The surface covered by this nanobody was a stretch of beta strands, with loops at its edges, on a bacterial LppA-like lipoprotein. Every structure and binding outcome I'll describe was predicted by a computer model, and none was measured.

The target sequence was: MRTSPAALLPVLVASALLGGCSAPGGLDPAEARDRFTTVLDDTQNEVGGEWENVDDPTARNCTIPLFVDGTRYPALRLADAPRDASEAAAAVTEYWQGLDYRVDSTAVGDVTELQGSGRGEVLVFRVSDDGMTLQGESECRPD

The nanobody started as: QVQLQESGGGLVQPGGSLRLSCAASGTFSFADKKGWYRQAPGKERELVASISGSGKTKYAESVEGRFTISRDNVKNTLYLQMNSLKPEDTAMYYCRDFVMLSWGQGTQVTVSS

In silico complex, binder last:
Amino acid sequence: MRTSPAALLPVLVASALLGGCSAPGGLDPAEARDRFTTVLDDTQNEVGGEWENVDDPTARNCTIPLFVDGTRYPALRLADAPRDASEAAAAVTEYWQGLDYRVDSTAVGDVTELQGSGRGEVLVFRVSDDGMTLQGESECRPD
Amino acid sequence: QVQLQESGGGLVQPGGSLRLSCAASGTFSFADKKGWYRQAPGKERELVASISGSGKTKYAESVEGRFTISRDNVKNTLYLQMNSLKPEDTAMYYCRDFVMLSWGQGTQVTVSS
Repeated sequence: MRTSPAALLPVLVASALLGGCSAPGGLDPAEARDRFTTVLDDTQNEVGGEWENVDDPTARNCTIPLFVDGTRYPALRLADAPRDASEAAAAVTEYWQGLDYRVDSTAVGDVTELQGSGRGEVLVFRVSDDGMTLQGESECRPD
Repeated sequence: QVQLQESGGGLVQPGGSLRLSCAASGTFSFADKKGWYRQAPGKERELVASISGSGKTKYAESVEGRFTISRDNVKNTLYLQMNSLKPEDTAMYYCRDFVMLSWGQGTQVTVSS
């Protein structure tokens, strides 16, 4: 006649959080570019193939709400057709969703277009029997 | 979405010239890449020329020195100037947007006496 309380073991979450210092108020434009291009590079690795990176290095002006001037960067990557366009689209979808992007799929003729939304970035993947493209813009960040 | 429409094909004598145009509608940026392909009867489609958003060009060896690709970003138009035409240049010519993975319907070029 005594109920022993279940000993709740404290879960020690040892988070080795090294790096990731950001300026107050979030990323600067260069840091936002690096995060964005890392996602693109990793997406290219997920689908494979021989990629030509043809990014325009010129920054774009953009506006953040309340009339704040900002900067963002475009990217463009091109490749020949994958072995299977449906498998490539599925791989990109799964990869972007695993990073918490919302993925919308549309068909434009025989081209499957995926748009990834999140982090203030624009991600676009296109695939058909004729090729693949990966395109987007980094988050608009204050100068 | 980019829509592509070619024009300027036709019948021309050997040694003659033609200028092909490809009108494009939709969004543009300097990161754009466009080109011309051709397909002769019984042959595979081949790259003729390409131009990047930065203006870098590439040509098939068979047309280098005779053909010139160019673009007018104000008119949203891609051009192919074809000089010193040969019977071997006879083909259907297609405009290509490498970013949108889209093709025009083609314009016929016939080089014959």

I'll number residues sequentially along each chain, without an antibody scheme. Each mutant was made from the best design so far, the incumbent, and compared with it.

We begin with F98->G, in the binder's CDR3, where the phenylalanine only grazed target L78 and T133. In this mutant, predicted target binding was greatly diminished. No reliable pose emerged, and such light contacts hardly explained the loss. Perhaps the ring supported the loop's shape, while glycine left it too flexible.

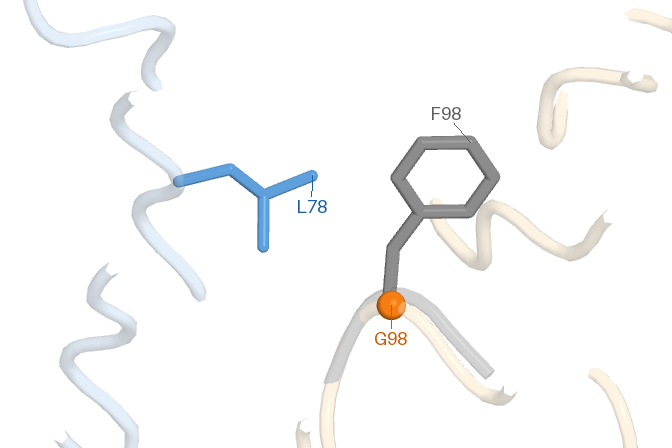
F98->G beside target L78, with the old side chain in gray, the new in orange and target residues in blue. Dashes in these pictures mark polar contacts in a single prediction; the text follows the consensus of the predictions, so the two can differ.

Further along CDR3 came L101->G. The leucine lay against target V111, R126, V127, G131, M132 and T133. With this substitution, affinity was expected to fall sharply. The model could not place the binder with confidence, plausibly because removing the side chain emptied a closely packed site.

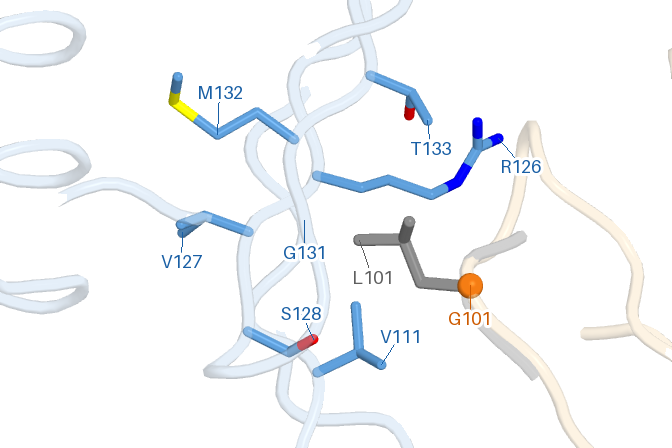
L101->G laid onto the earlier pose, near target V111, R126, V127 and G131.

L101->Y put a large aromatic ring in place of that same leucine, on the patch around target V111 and R126. What it did, basically, was cut predicted binding severely. Again there was no trustworthy pose. Tyrosine may have been too long and rigid for the space.

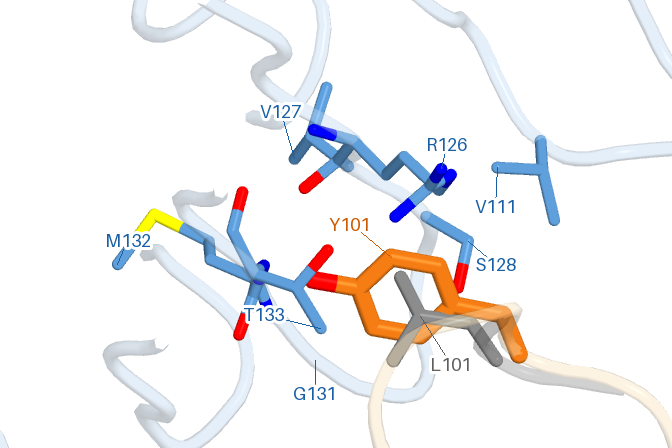
L101->Y laid onto the earlier pose, near target V111, R126, V127 and G131.

Over in CDR1, A31->W replaced a small alanine that touched target L76. Computed affinity turned out about the same, so the starting design stayed. The tryptophan kept L76, reached target D56 and made a hydrogen bond to the backbone of target V54. There was apparently room here, although the extra contacts brought no clear benefit.

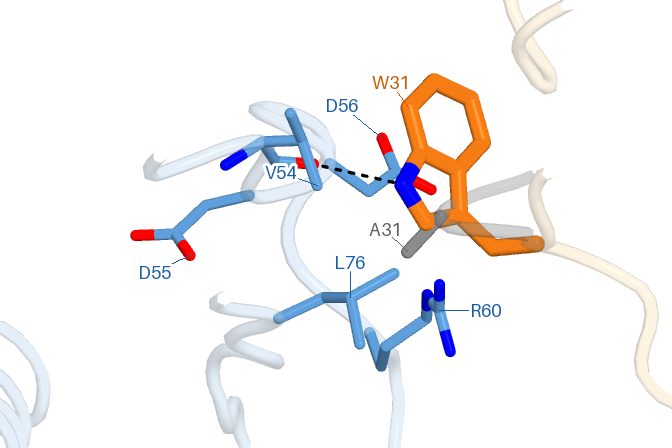
A31->W with target V54, D55, D56, R60 and L76.

A31->L exchanged that alanine, still resting on target L76, for a branched aliphatic residue. Set against the incumbent, its predicted binding was judged better, and L31 was carried forward. The leucine nestled against target D56, P74, A75 and L76. Since the larger tryptophan had not helped, the likely advantage was a shape that suited this mostly nonpolar patch.

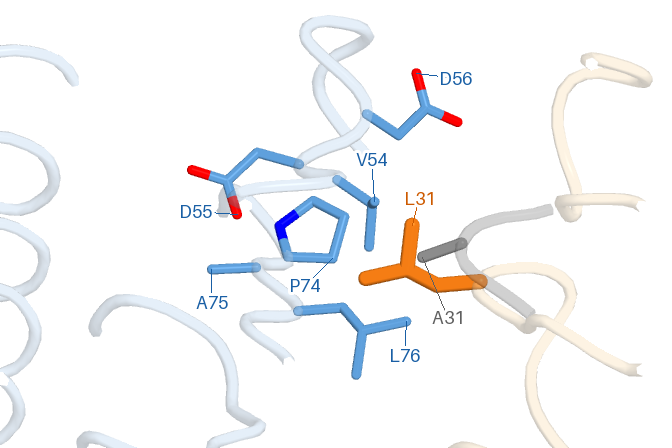
A31->L with target residues including D56, P74, A75 and L76.

Back in CDR3, M100->Y replaced a methionine in only glancing contact with target V111, E113 and R126. The mutant's modelled binding was enhanced, and it became the incumbent. The tyrosine lay against R126, and aromatic rings generally pair well with arginine's flat, charged end. Elsewhere, binder S29 gained a hydrogen bond to target Q135, and binder F98 gained a backbone hydrogen bond with target T133, which binder L101 stopped touching. Some of the benefit may therefore have come from the interface settling differently.

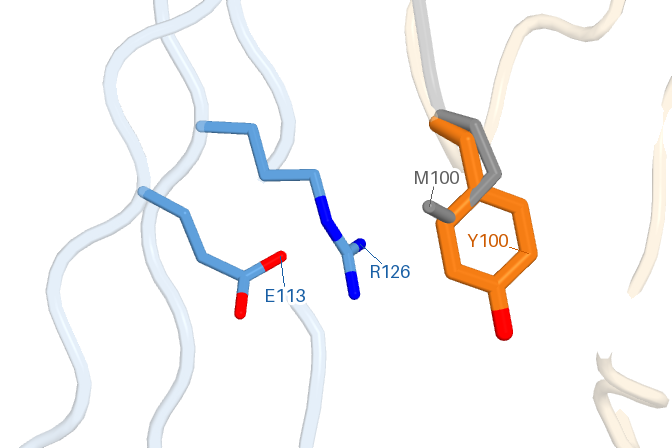
M100->Y with target E113 and R126.

S54->D and F98->Y came together. S54, in CDR2, had no lasting contact with the target, while F98 now leaned on target L78 and had its backbone bond with T133. With this pair, affinity was predicted to stay roughly put, and neither was kept. The aspartate found no steady partner, and the tyrosine reproduced the phenylalanine's contacts. Position 98 seemed to accept another ring.

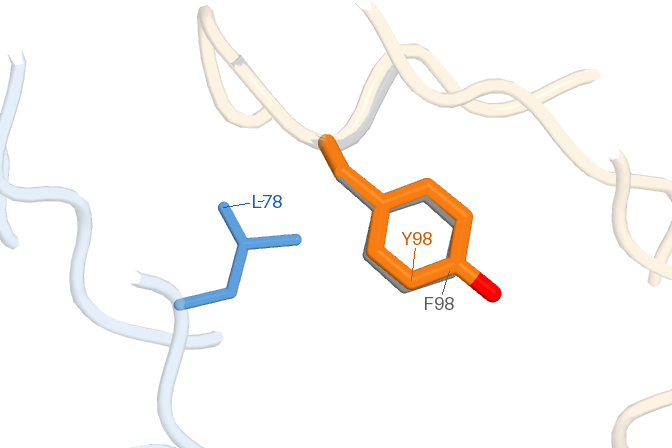
F98->Y beside target L78.

L101->A shortened the CDR3 leucine, which by now sat against target V111, R126, V127 and G131. Its effect was to reduce predicted binding drastically, leaving no dependable pose. A methyl group presumably could not fill the space that leucine had occupied.

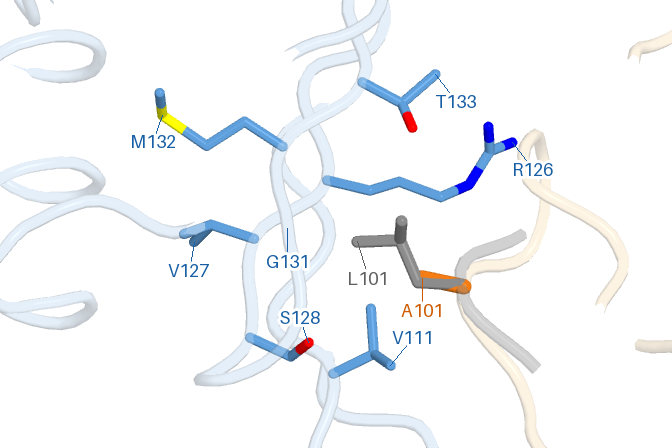
L101->A laid onto the earlier pose, near target V111, R126, V127 and G131.

The next mutant combined F98->Y, beside target L78 and T133, with L101->F, on the patch around target V111 and V127. Modelled affinity came out far lower. Y98 kept its backbone bond but lost L78. F101 held V111, R126 and G131, lost V127, and spread onto target S128, D130 and M132. Binder R96 gained a salt bridge with D130, but binder Q1, S29 and L31 lost contact with target V108, Q135 and P74, respectively. Because Y98 had been tolerated in another pair, I suspect the ring at 101 shifted the binder, though this mutant could not prove it.

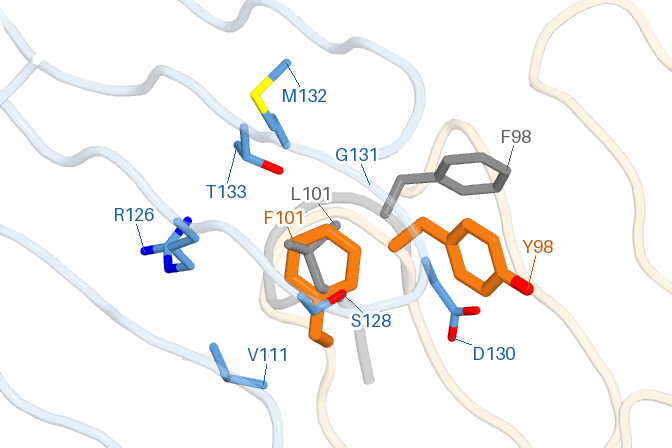
L101->F and F98->Y, with target residues including V111, R126, D130 and T133.

L101->W placed the largest side chain where leucine had met target V111, R126, V127 and G131. Compared with the incumbent, its computed binding was judged far worse. No convincing pose was found. With both smaller and bulkier residues faring badly, the site appeared to demand something very close to leucine's size and shape.

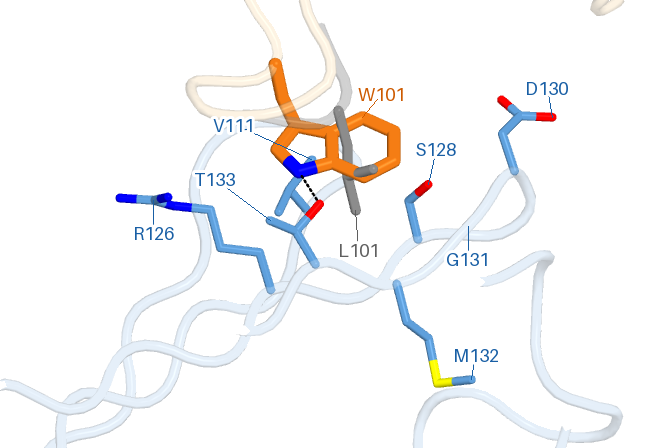
L101->W with target residues including V111, R126, D130 and G131.

D32->K reversed a charge in CDR1, where the aspartate just brushed target L76, and Y100->W enlarged the ring lying on target R126. In this double mutant, predicted binding was severely diminished. Without a reliable pose, contacts could not explain why. The new charge, the larger ring or both might have been responsible.

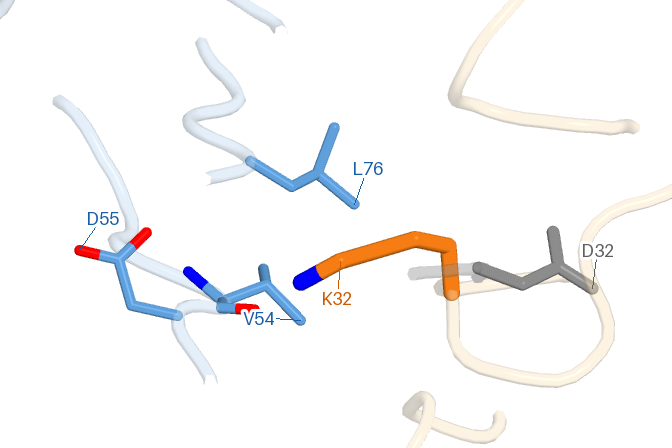
D32->K laid onto the earlier pose, with target V54, D55 and L76.

Then came S52->T with R96->F. The CDR2 serine had no stable target contact, and the CDR3 arginine made a hydrogen bond to the backbone of target D130. With these substitutions, affinity was expected to increase, and both joined the incumbent. T52 now touched target V54, while F96 rested against D130 in place of the hydrogen bond. Threonine's extra methyl group suited a valine neighbour, and the ring offered a broad packing surface, so either could have contributed. Neither was tested alone.

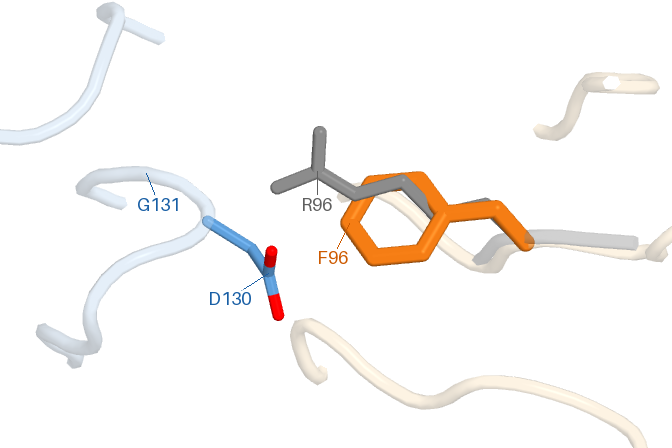
R96->F with target D130 and G131.

F30->R and F98->S replaced two of the binder's rings. F30, in CDR1, lay against target R60, and F98 had its contacts with target L78 and T133. What the pair did was weaken modelled binding greatly. R30 found no steady contact, and S98 only skimmed its old partners. Binder L31 also came off target A75 and L76, and binder T52 off target V54. Arginine may have been repelled by R60, and serine, like glycine earlier, may have left CDR3 poorly supported, but the two effects could not be separated.

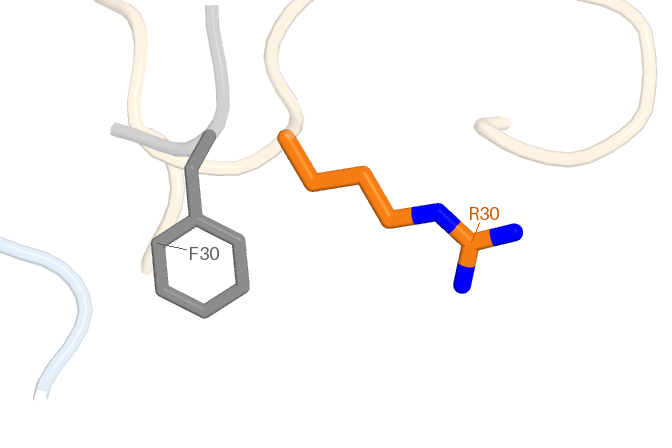
F30->R, with the old binder laid onto the new pose and no target residue near enough to draw.

L31->A was paired with Y100->F. The leucine spanned target D55, D56, P74, A75 and L76, and the tyrosine lay on target R126. Predicted affinity turned out lower. A31 made no lasting contact and binder T52 lost target V54, whereas F100 still met R126. That pointed toward the missing leucine, consistent with its earlier benefit, although losing the tyrosine's hydroxyl might also have mattered.

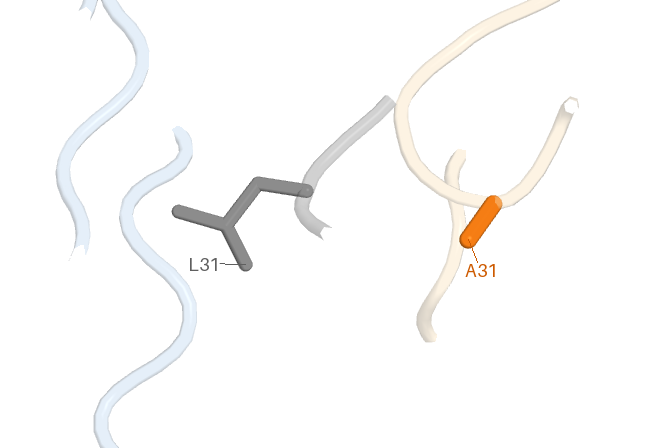
L31->A, with the old binder laid onto the new pose and no target residue near enough to draw.

F30->S and L101->D made two hydrophobic positions polar, one against target R60 and the other against target V111, R126, V127 and G131. Weighed against the incumbent, this mutant was predicted to bind far worse. The model settled on no credible pose. Burying a carboxylate in the leucine's site was probably costly, even with R126 nearby, and losing the F30 ring may have added to that.

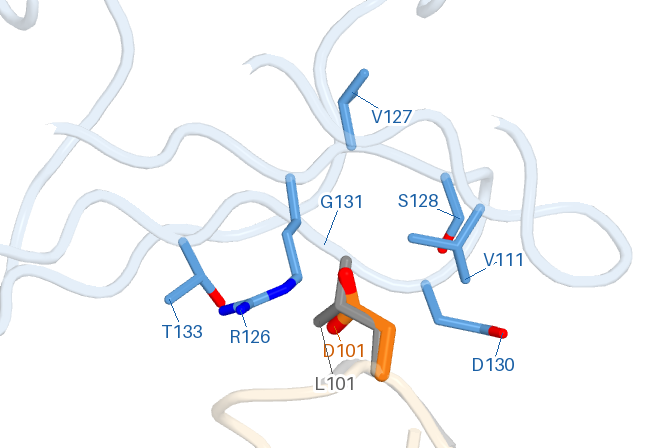
L101->D laid onto the earlier pose, near target V111, R126, V127 and D130.

D32->Y put a ring on the CDR1 position that lightly touched target L76. The mutant's computed binding was diminished. The tyrosine did press on L76 and formed a hydrogen bond with target Q135, but its neighbour, binder L31, lost target D55, D56 and A75. The new contacts seemed to come at the expense of more useful ones next door.

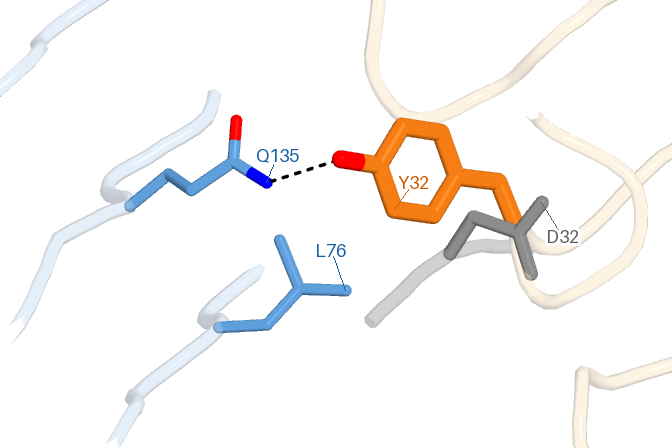
D32->Y with target L76 and Q135.

That left, as the overall best, the design carrying A31->L, S52->T, R96->F and M100->Y. It was predicted to bind far better than the starting nanobody, and its interface was modelled with confidence.

Its sequence was: QVQLQESGGGLVQPGGSLRLSCAASGTFSFLDKKGWYRQAPGKERELVASITGSGKTKYAESVEGRFTISRDNVKNTLYLQMNSLKPEDTAMYYCFDFVYLSWGQGTQVTVSS

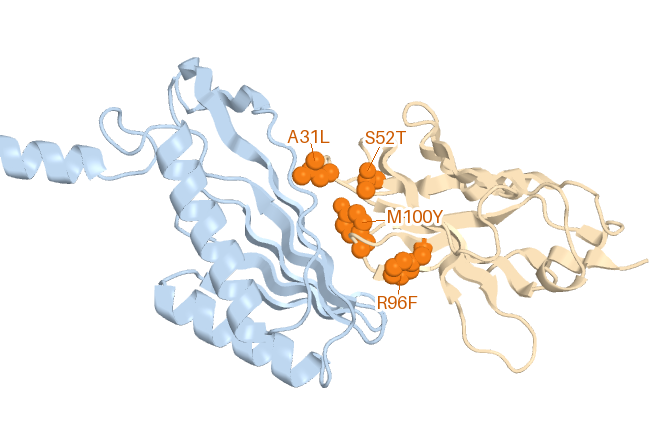
The whole final complex, with the target in pale blue, the binder in pale orange and the side chains changed from the start as orange spheres.

So what did this target want from a binder? In CDR3, the predictions favored leucine at 101, fitted against target V111, R126, V127 and G131, along with an aromatic ring at 98 beside target L78 and tyrosine at 100 on R126. In CDR1, they favored leucine at 31, on the patch around target P74, A75 and L76. Threonine at 52 and phenylalanine at 96 were favored as a pair, meeting target V54 and D130.

Around these, binder K33 formed a salt bridge with target E52, binder V99 made backbone hydrogen bonds with target R126 and T133, and binder W103 made a hydrogen bond to target D130, though none of them was varied. Binder F30, on target R60, looked worth keeping, but was only ever changed alongside another residue.

The predictions went against shrinking, enlarging or charging the side chain at 101, and against removing the ring at 98. They also gave no support to longer side chains at 32, where tyrosine gained contacts of its own while the leucine beside it lost part of its hold.